# Recognition of a lichenan-specific IIB protein by a minibinder

The target was the lichenan-specific phosphotransferase enzyme IIB component from Bacillota, part of a bacterial sugar uptake system.

Target sequence: MIKIRLFCAAGMSTSLLVSKMKEAAKSKGVEADIEAFPESQMDKNLDGVDVALLGPQVAYTLPKAKKICESKGVPIDVIPMVDYGMMNGGKVLDFALKVAGK

The starting design was a minibinder of 91 residues: GEEKKKKFREILGKLIDLLEEYVKKYPDDERARYFYKYAKELAEEMDKGLFVRIFLFNAAETMAEQVEFIEDKDYQKELKKLIKEFRKLLQ

A model of the two together, with the target as the first chain:
Amino acid sequence: MIKIRLFCAAGMSTSLLVSKMKEAAKSKGVEADIEAFPESQMDKNLDGVDVALLGPQVAYTLPKAKKICESKGVPIDVIPMVDYGMMNGGKVLDFALKVAGK
Amino acid sequence: GEEKKKKFREILGKLIDLLEEYVKKYPDDERARYFYKYAKELAEEMDKGLFVRIFLFNAAETMAEQVEFIEDKDYQKELKKLIKEFRKLLQ
């Protein structure tokens, strides 16, 4: 089971993206634990996390977020704009697996 | 149609021009630099033909959130006007 955490601005778009990622995980037979949190709650939501993803609205935080994630051994990257904007759960899931090294 | 696509791209071009002025005036504002880069990437995708409604809707949501961090109120007001025009085309 891969633990994936999205750190985004609060909003309805993030909830939809998570739902579509869960659908893609089921369709691909990937056991994944996928949740989203406000970016401000990153510090307390990285325990046991295999990969962190930043939404485009908080991409400016990547330098700071990398320091936090590196301290906990968690790979992190920013979700590609087109995949986020299209709500492409399958491509975002594939991106998460790539960032995680899977 | 094609008239709406031209209007979306025209509004985005004005946003990019204002953001370029802003980041030159405030070179230490990292949030504004990311907003400017985001707008330019959005224009690149539109130039490739990406005008799907959900993509444009989520782009407008992103820009509306980013504009709240523009500290110079004159620039913020003008950027908000352009974002409002952009959103109106989605209705």

The site included the target's P56, Q57, A59 and Y60 and a largely nonpolar, helical stretch bearing M81, V82, G85 and M86, followed by M87. The binder faced it with helix 2, helix 3 and the loop between them. All structures and binding changes here were computed predictions rather than measurements.

Each step made replacements in the binder and was compared with the template, the leading design at that point.

## Helix 2 and the methionine patch

Step 1 replaced Y with R at position 38, L with I at 50 and E with R at 65. The predicted effect was strongly negative. Y38 had rested against target M81 and L50 against target V82, while E65 had only grazed the site. The variant could not be placed reliably. A charged arginine may have suited the methionine poorly, but the three replacements could not be separated.

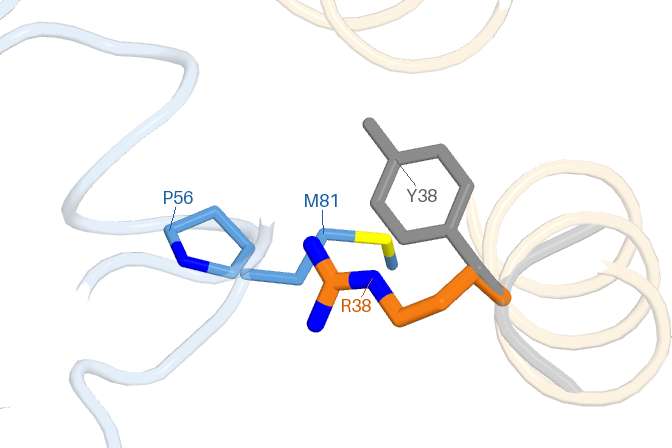
Y to R at position 38, overlaid on the template's pose near target P56 and M81, with the old side chain gray, the new one orange and target residues blue. Each close-up shows one of several predicted models, with close polar atoms joined by dashes; the text follows the consensus of the predictions, so the two can differ.

Step 2, R to K at position 33 and Y to A at 38, had a strongly negative predicted effect. The binding arrangement was again uncertain. R33 had made no lasting contact, so the likelier cause was the loss of the ring that had covered target M81.

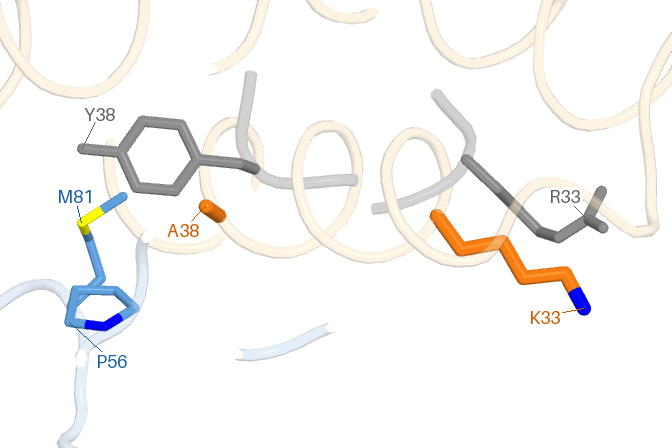
Y to A at position 38 and R to K at 33, with target P56 and M81.

For step 3, L to M at position 42, F to P at 55 and E to P at 61, the prediction was sharply negative. F55 had lain across target V82, G85 and M86, whereas L42 only brushed target M81 and E61 stayed clear. No dependable complex emerged. Proline lacks the backbone NH that a helix needs, so helix 3 may have been distorted as well as deprived of a ring.

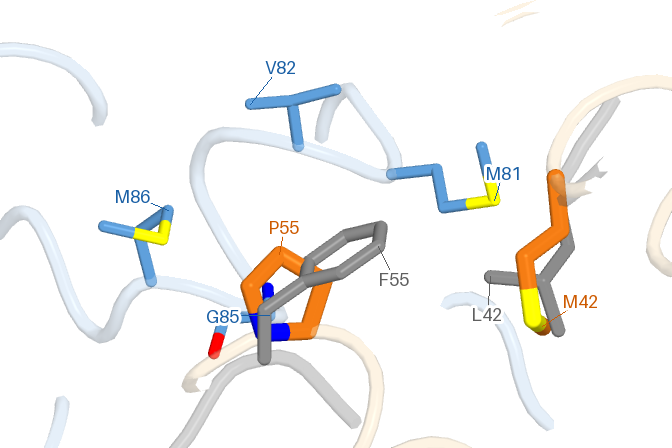
F to P at position 55 and L to M at 42, overlaid on the template's pose beside target M81, V82, G85 and M86.

Step 4 changed V to Y at position 52 and E to W at 61, with a negative predicted effect. Y52 met target M86 as valine had, W61 found no partner, and binder F55 additionally reached target M81. These contacts did not explain the decline.

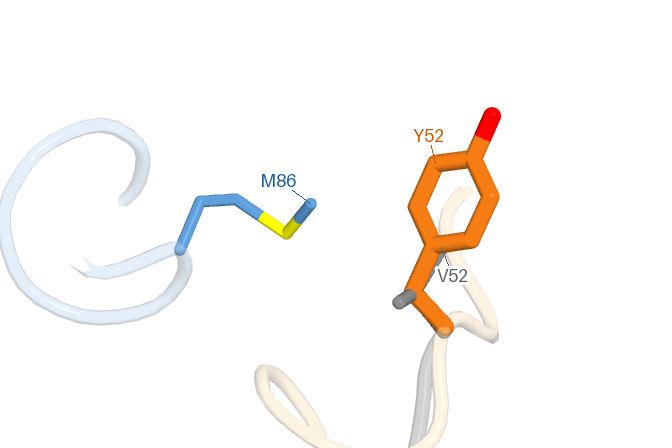
V to Y at position 52, with target M86.

## The edge around target Q57 and Y60

In step 5, Y to H at position 38 and Q to L at 66 were together predicted to be neutral. H38 stayed against target M81, while L66 gave up glutamine's hydrogen bond to the target Q57 backbone and only skimmed that residue. Binder Y34 gained a hydrogen bond to the target P56 backbone, and binder R31 lost one to target Y60. Gains and losses may have balanced, and the starting design remained the template.

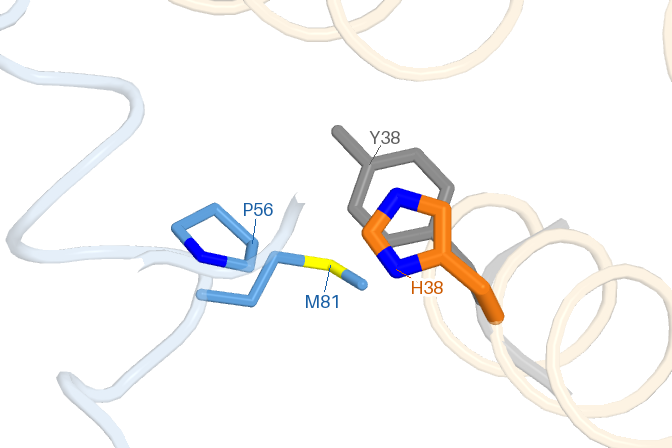
Y to H at position 38, with target P56 and M81.

Step 6 paired D to N at position 47 with Q to L at 66. The predicted effect was positive, and this variant became the template. L66 now settled against target Q57, and the hydrogen bonds of Y34 and R31 changed as in step 5. Binder F55 also reached target M81, and binder E65 met target Q57. Position 47 lay outside the interface, so nonpolar contact at 66 was the more direct explanation, though it was not isolated.

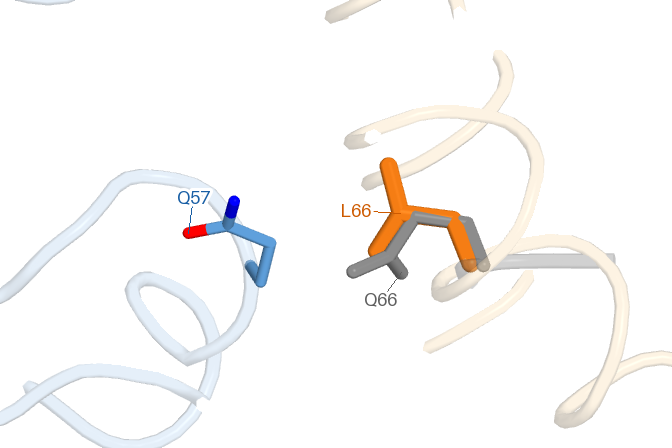
Q to L at position 66, with target Q57.

Step 7 brought R to S at position 31, F to Y at 57 and L to F at 66, and the predicted effect was negative. S31 still touched target Y60, and binder position 57 remained out of contact. F66 extended from target Q57 to P56, and binder E65 gained a hydrogen bond to target Q57, but Y34 lost its bond to the target P56 backbone. That loss or the shorter side chain at 31 may have contributed.

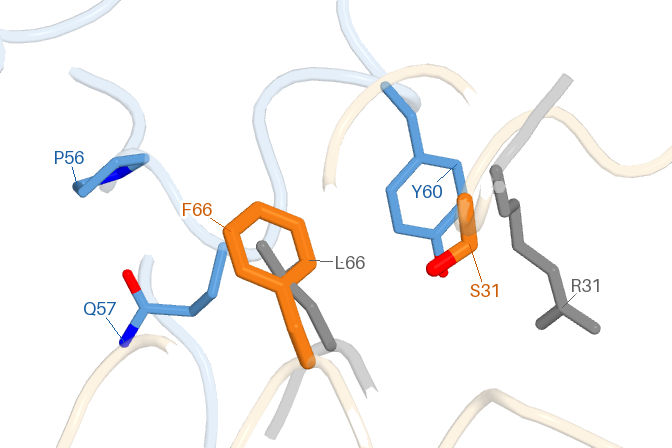
L to F at position 66 and R to S at 31, with target P56, Q57 and Y60.

With E to Q at position 45 and T to I at 62, step 8 came out essentially neutral in the prediction. Q45 kept the contact with target V82. I62 stayed on target P56 and Q57 and reached target Y84, but could not form threonine's hydrogen bond to Q57, perhaps an even trade. The template was unchanged.

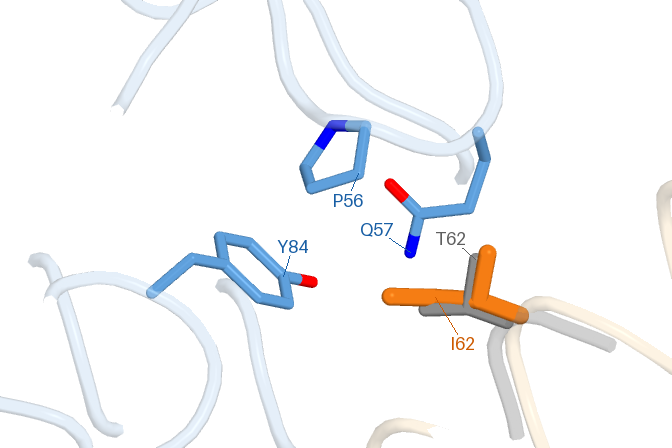
T to I at position 62, with target P56, Q57 and Y84.

## Helix 3 and the loop before it

Step 9 introduced F to L at position 55, F to L at 57 and E to L at 65. Its predicted effect was negative. L55 held target G85 and M86 but no longer reached M81 or V82. Binder L50 also lost target V82, and binder N58 lost its hydrogen bond to target S13. Since L57 stayed clear and L65 kept the contact with target Q57, the smaller side chain at 55 was the likeliest cause.

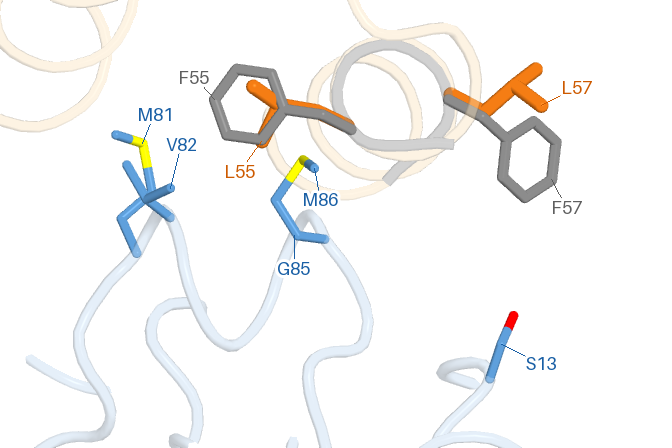
F to L at positions 55 and 57, with target S13, M81, V82, G85 and M86.

Step 10, V to E at position 52 and F to N at 69, gave a positive predicted effect and a new template. E52 still lay against target M86, while N69 largely withdrew from target Y60. Binder L66 now met Y60 instead, and binder I54 and E65 gained target M87 and A9, respectively. Removing the bulky ring may have let helix 3 seat more closely, although glutamate could also have suited the loop.

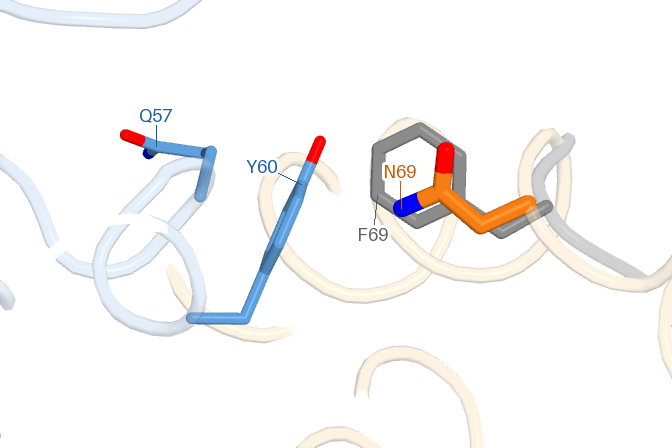
F to N at position 69, with target Q57 and Y60.

In step 11 the replacements were R to Y at position 31, N to R at 58 and E to L at 61. The predicted effect was heavily negative. Y31 remained on target Y60, and L61 made no contact. R58 exchanged asparagine's hydrogen bond to the target G85 backbone for bonds to target Y84. Meanwhile binder I54, T62 and E65 lost target M87, P56 and A9, respectively, suggesting that the long arginine displaced helix 3 despite its own new contacts.

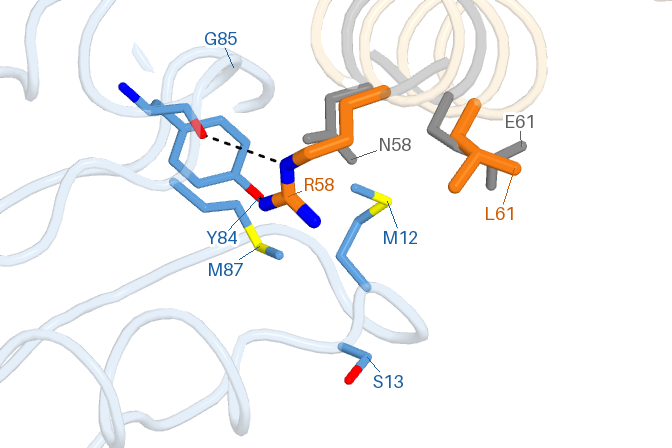
N to R at position 58 and E to L at 61, with target S13, Y84, G85 and M87.

Step 12 changed L to E at position 42, I to Q at 54 and L to Q at 66, for a strongly negative predicted effect. L42 had covered target M81, I54 target M86 and M87, and L66 target Q57 and Y60. The variant had no trustworthy placement, plausibly because all these nonpolar contacts turned polar at once.

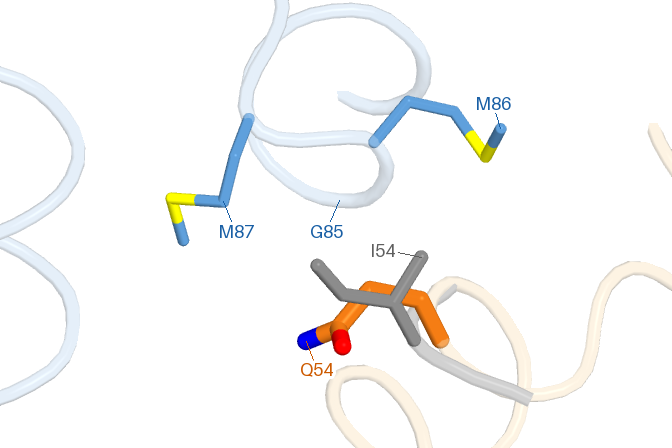
I to Q at position 54, with target G85, M86 and M87.

The prediction for step 13, E to W at position 41 and F to N at 55, was markedly negative. E41 had leaned on target M81, and F55 had spanned target M81, V82, G85 and M86. How the variant would sit was unclear. A small amide was probably poor cover for that greasy surface, and tryptophan may have added crowding.

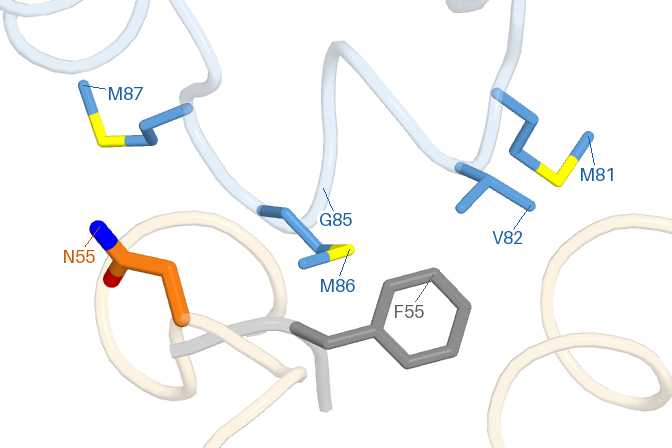
F to N at position 55, with target M81, V82, G85, M86 and M87.

## Across the binding face

Step 14 made R to E at position 31 and N to H at 58, with a neutral predicted effect that left the template in place. E31 still touched target Y60 despite the reversed charge. H58 preserved the hydrogen bond to the target G85 backbone and added contact with target M87, apparently filling asparagine's role.

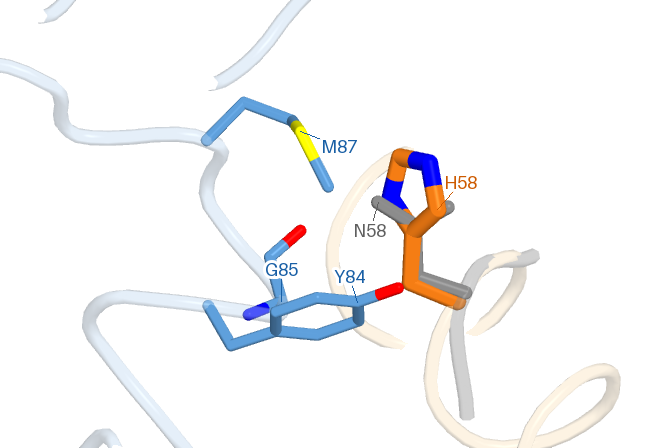
N to H at position 58, with target Y84, G85 and M87.

In step 15, E to I at position 52 and F to Q at 55 proved strongly negative in the prediction. The complex could not be modelled with assurance. The similar valine had been tolerated at 52 beside target M86, so suspicion fell on the polar glutamine replacing the ring over the methionine patch.

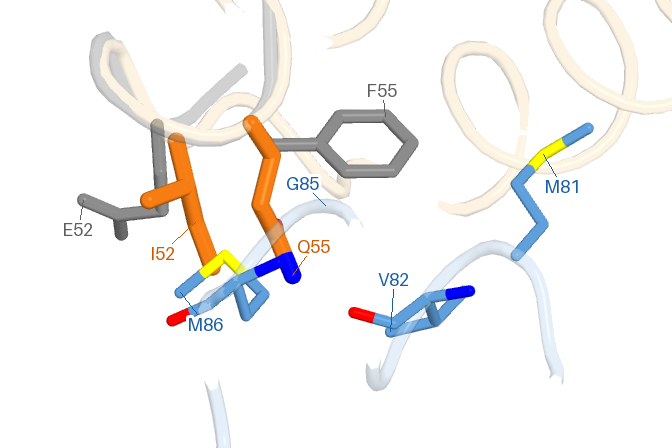
F to Q at position 55 and E to I at 52, overlaid on the template's pose near target M81, V82, G85 and M86.

Step 16 combined E to I at position 30, L to Y at 66 and N to G at 69. The predicted effect was positive, and the variant became the template. I30 just reached target Y60, while G69 made no lasting contact. Y66 lay against target P56, Q57 and Y60 and hydrogen bonded to the P56 backbone, as binder Y34 lost its own bond there. Binder Y38 also met target P56. The hydroxyl, absent from F66 in step 7, may have mattered, though the accompanying replacements differed.

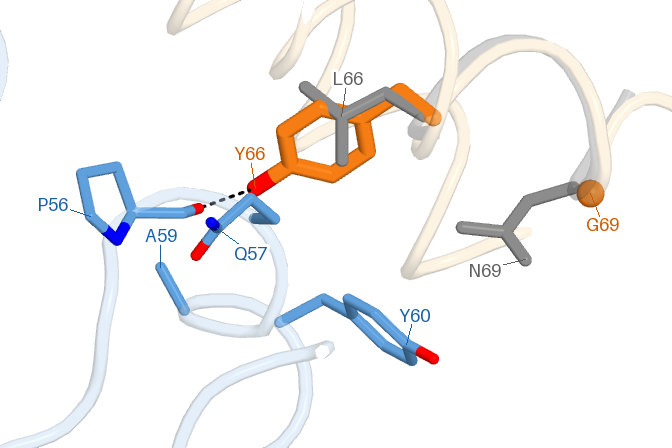
L to Y at position 66 and N to G at 69, with target P56, Q57, A59 and Y60.

For step 17, E to Q at position 52 and N to H at 58, the predicted effect was negligible, and the template stood. Q52 kept the contact with target M86, suggesting that charge was not essential there. H58 again retained the hydrogen bond to the target G85 backbone and reached target M87.

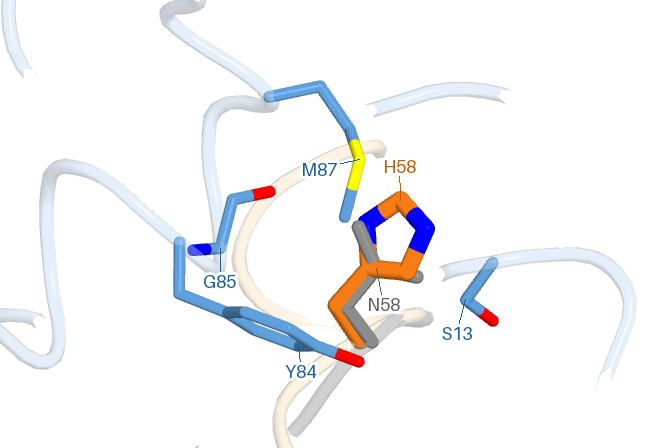
N to H at position 58, with target S13, Y84, G85 and M87.

## The interface as a whole

The best design came from step 16 and was predicted to bind far better than the start, with a confidently modelled interface. It carried E to I at position 30, D to N at 47, V to E at 52, Q to Y at 66 and F to G at 69.

Final sequence: GEEKKKKFREILGKLIDLLEEYVKKYPDDIRARYFYKYAKELAEEMNKGLFERIFLFNAAETMAEYVEGIEDKDYQKELKKLIKEFRKLLQ

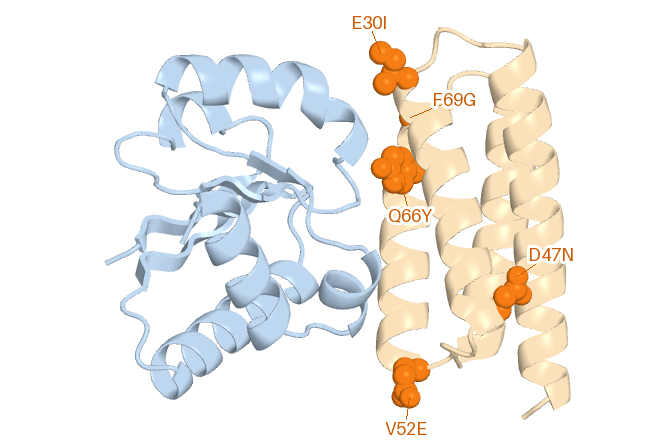
The final complex, with the target pale blue, the binder pale orange and side chains that differ from the start as orange spheres.

The predictions favored broad nonpolar cover for the target's methionine patch: F at binder position 55, a ring at 38, and L42, L50 and I54 around them. Position 58 suited a compact hydrogen-bond donor, N or H, facing the target G85 backbone. At the other edge, they favored Y66 against target P56, Q57 and Y60, with Y34 beside target A59 and Y60 and a small residue at 69. Positions 31, 45, 52 and 62 allowed some variation.

The predictions disfavored variants with smaller or polar residues at 55, alanine or arginine at 38, arginine at 58, prolines in helix 3, or several nonpolar contacts made polar together. Because every step combined replacements, each of these preferences remained an inference.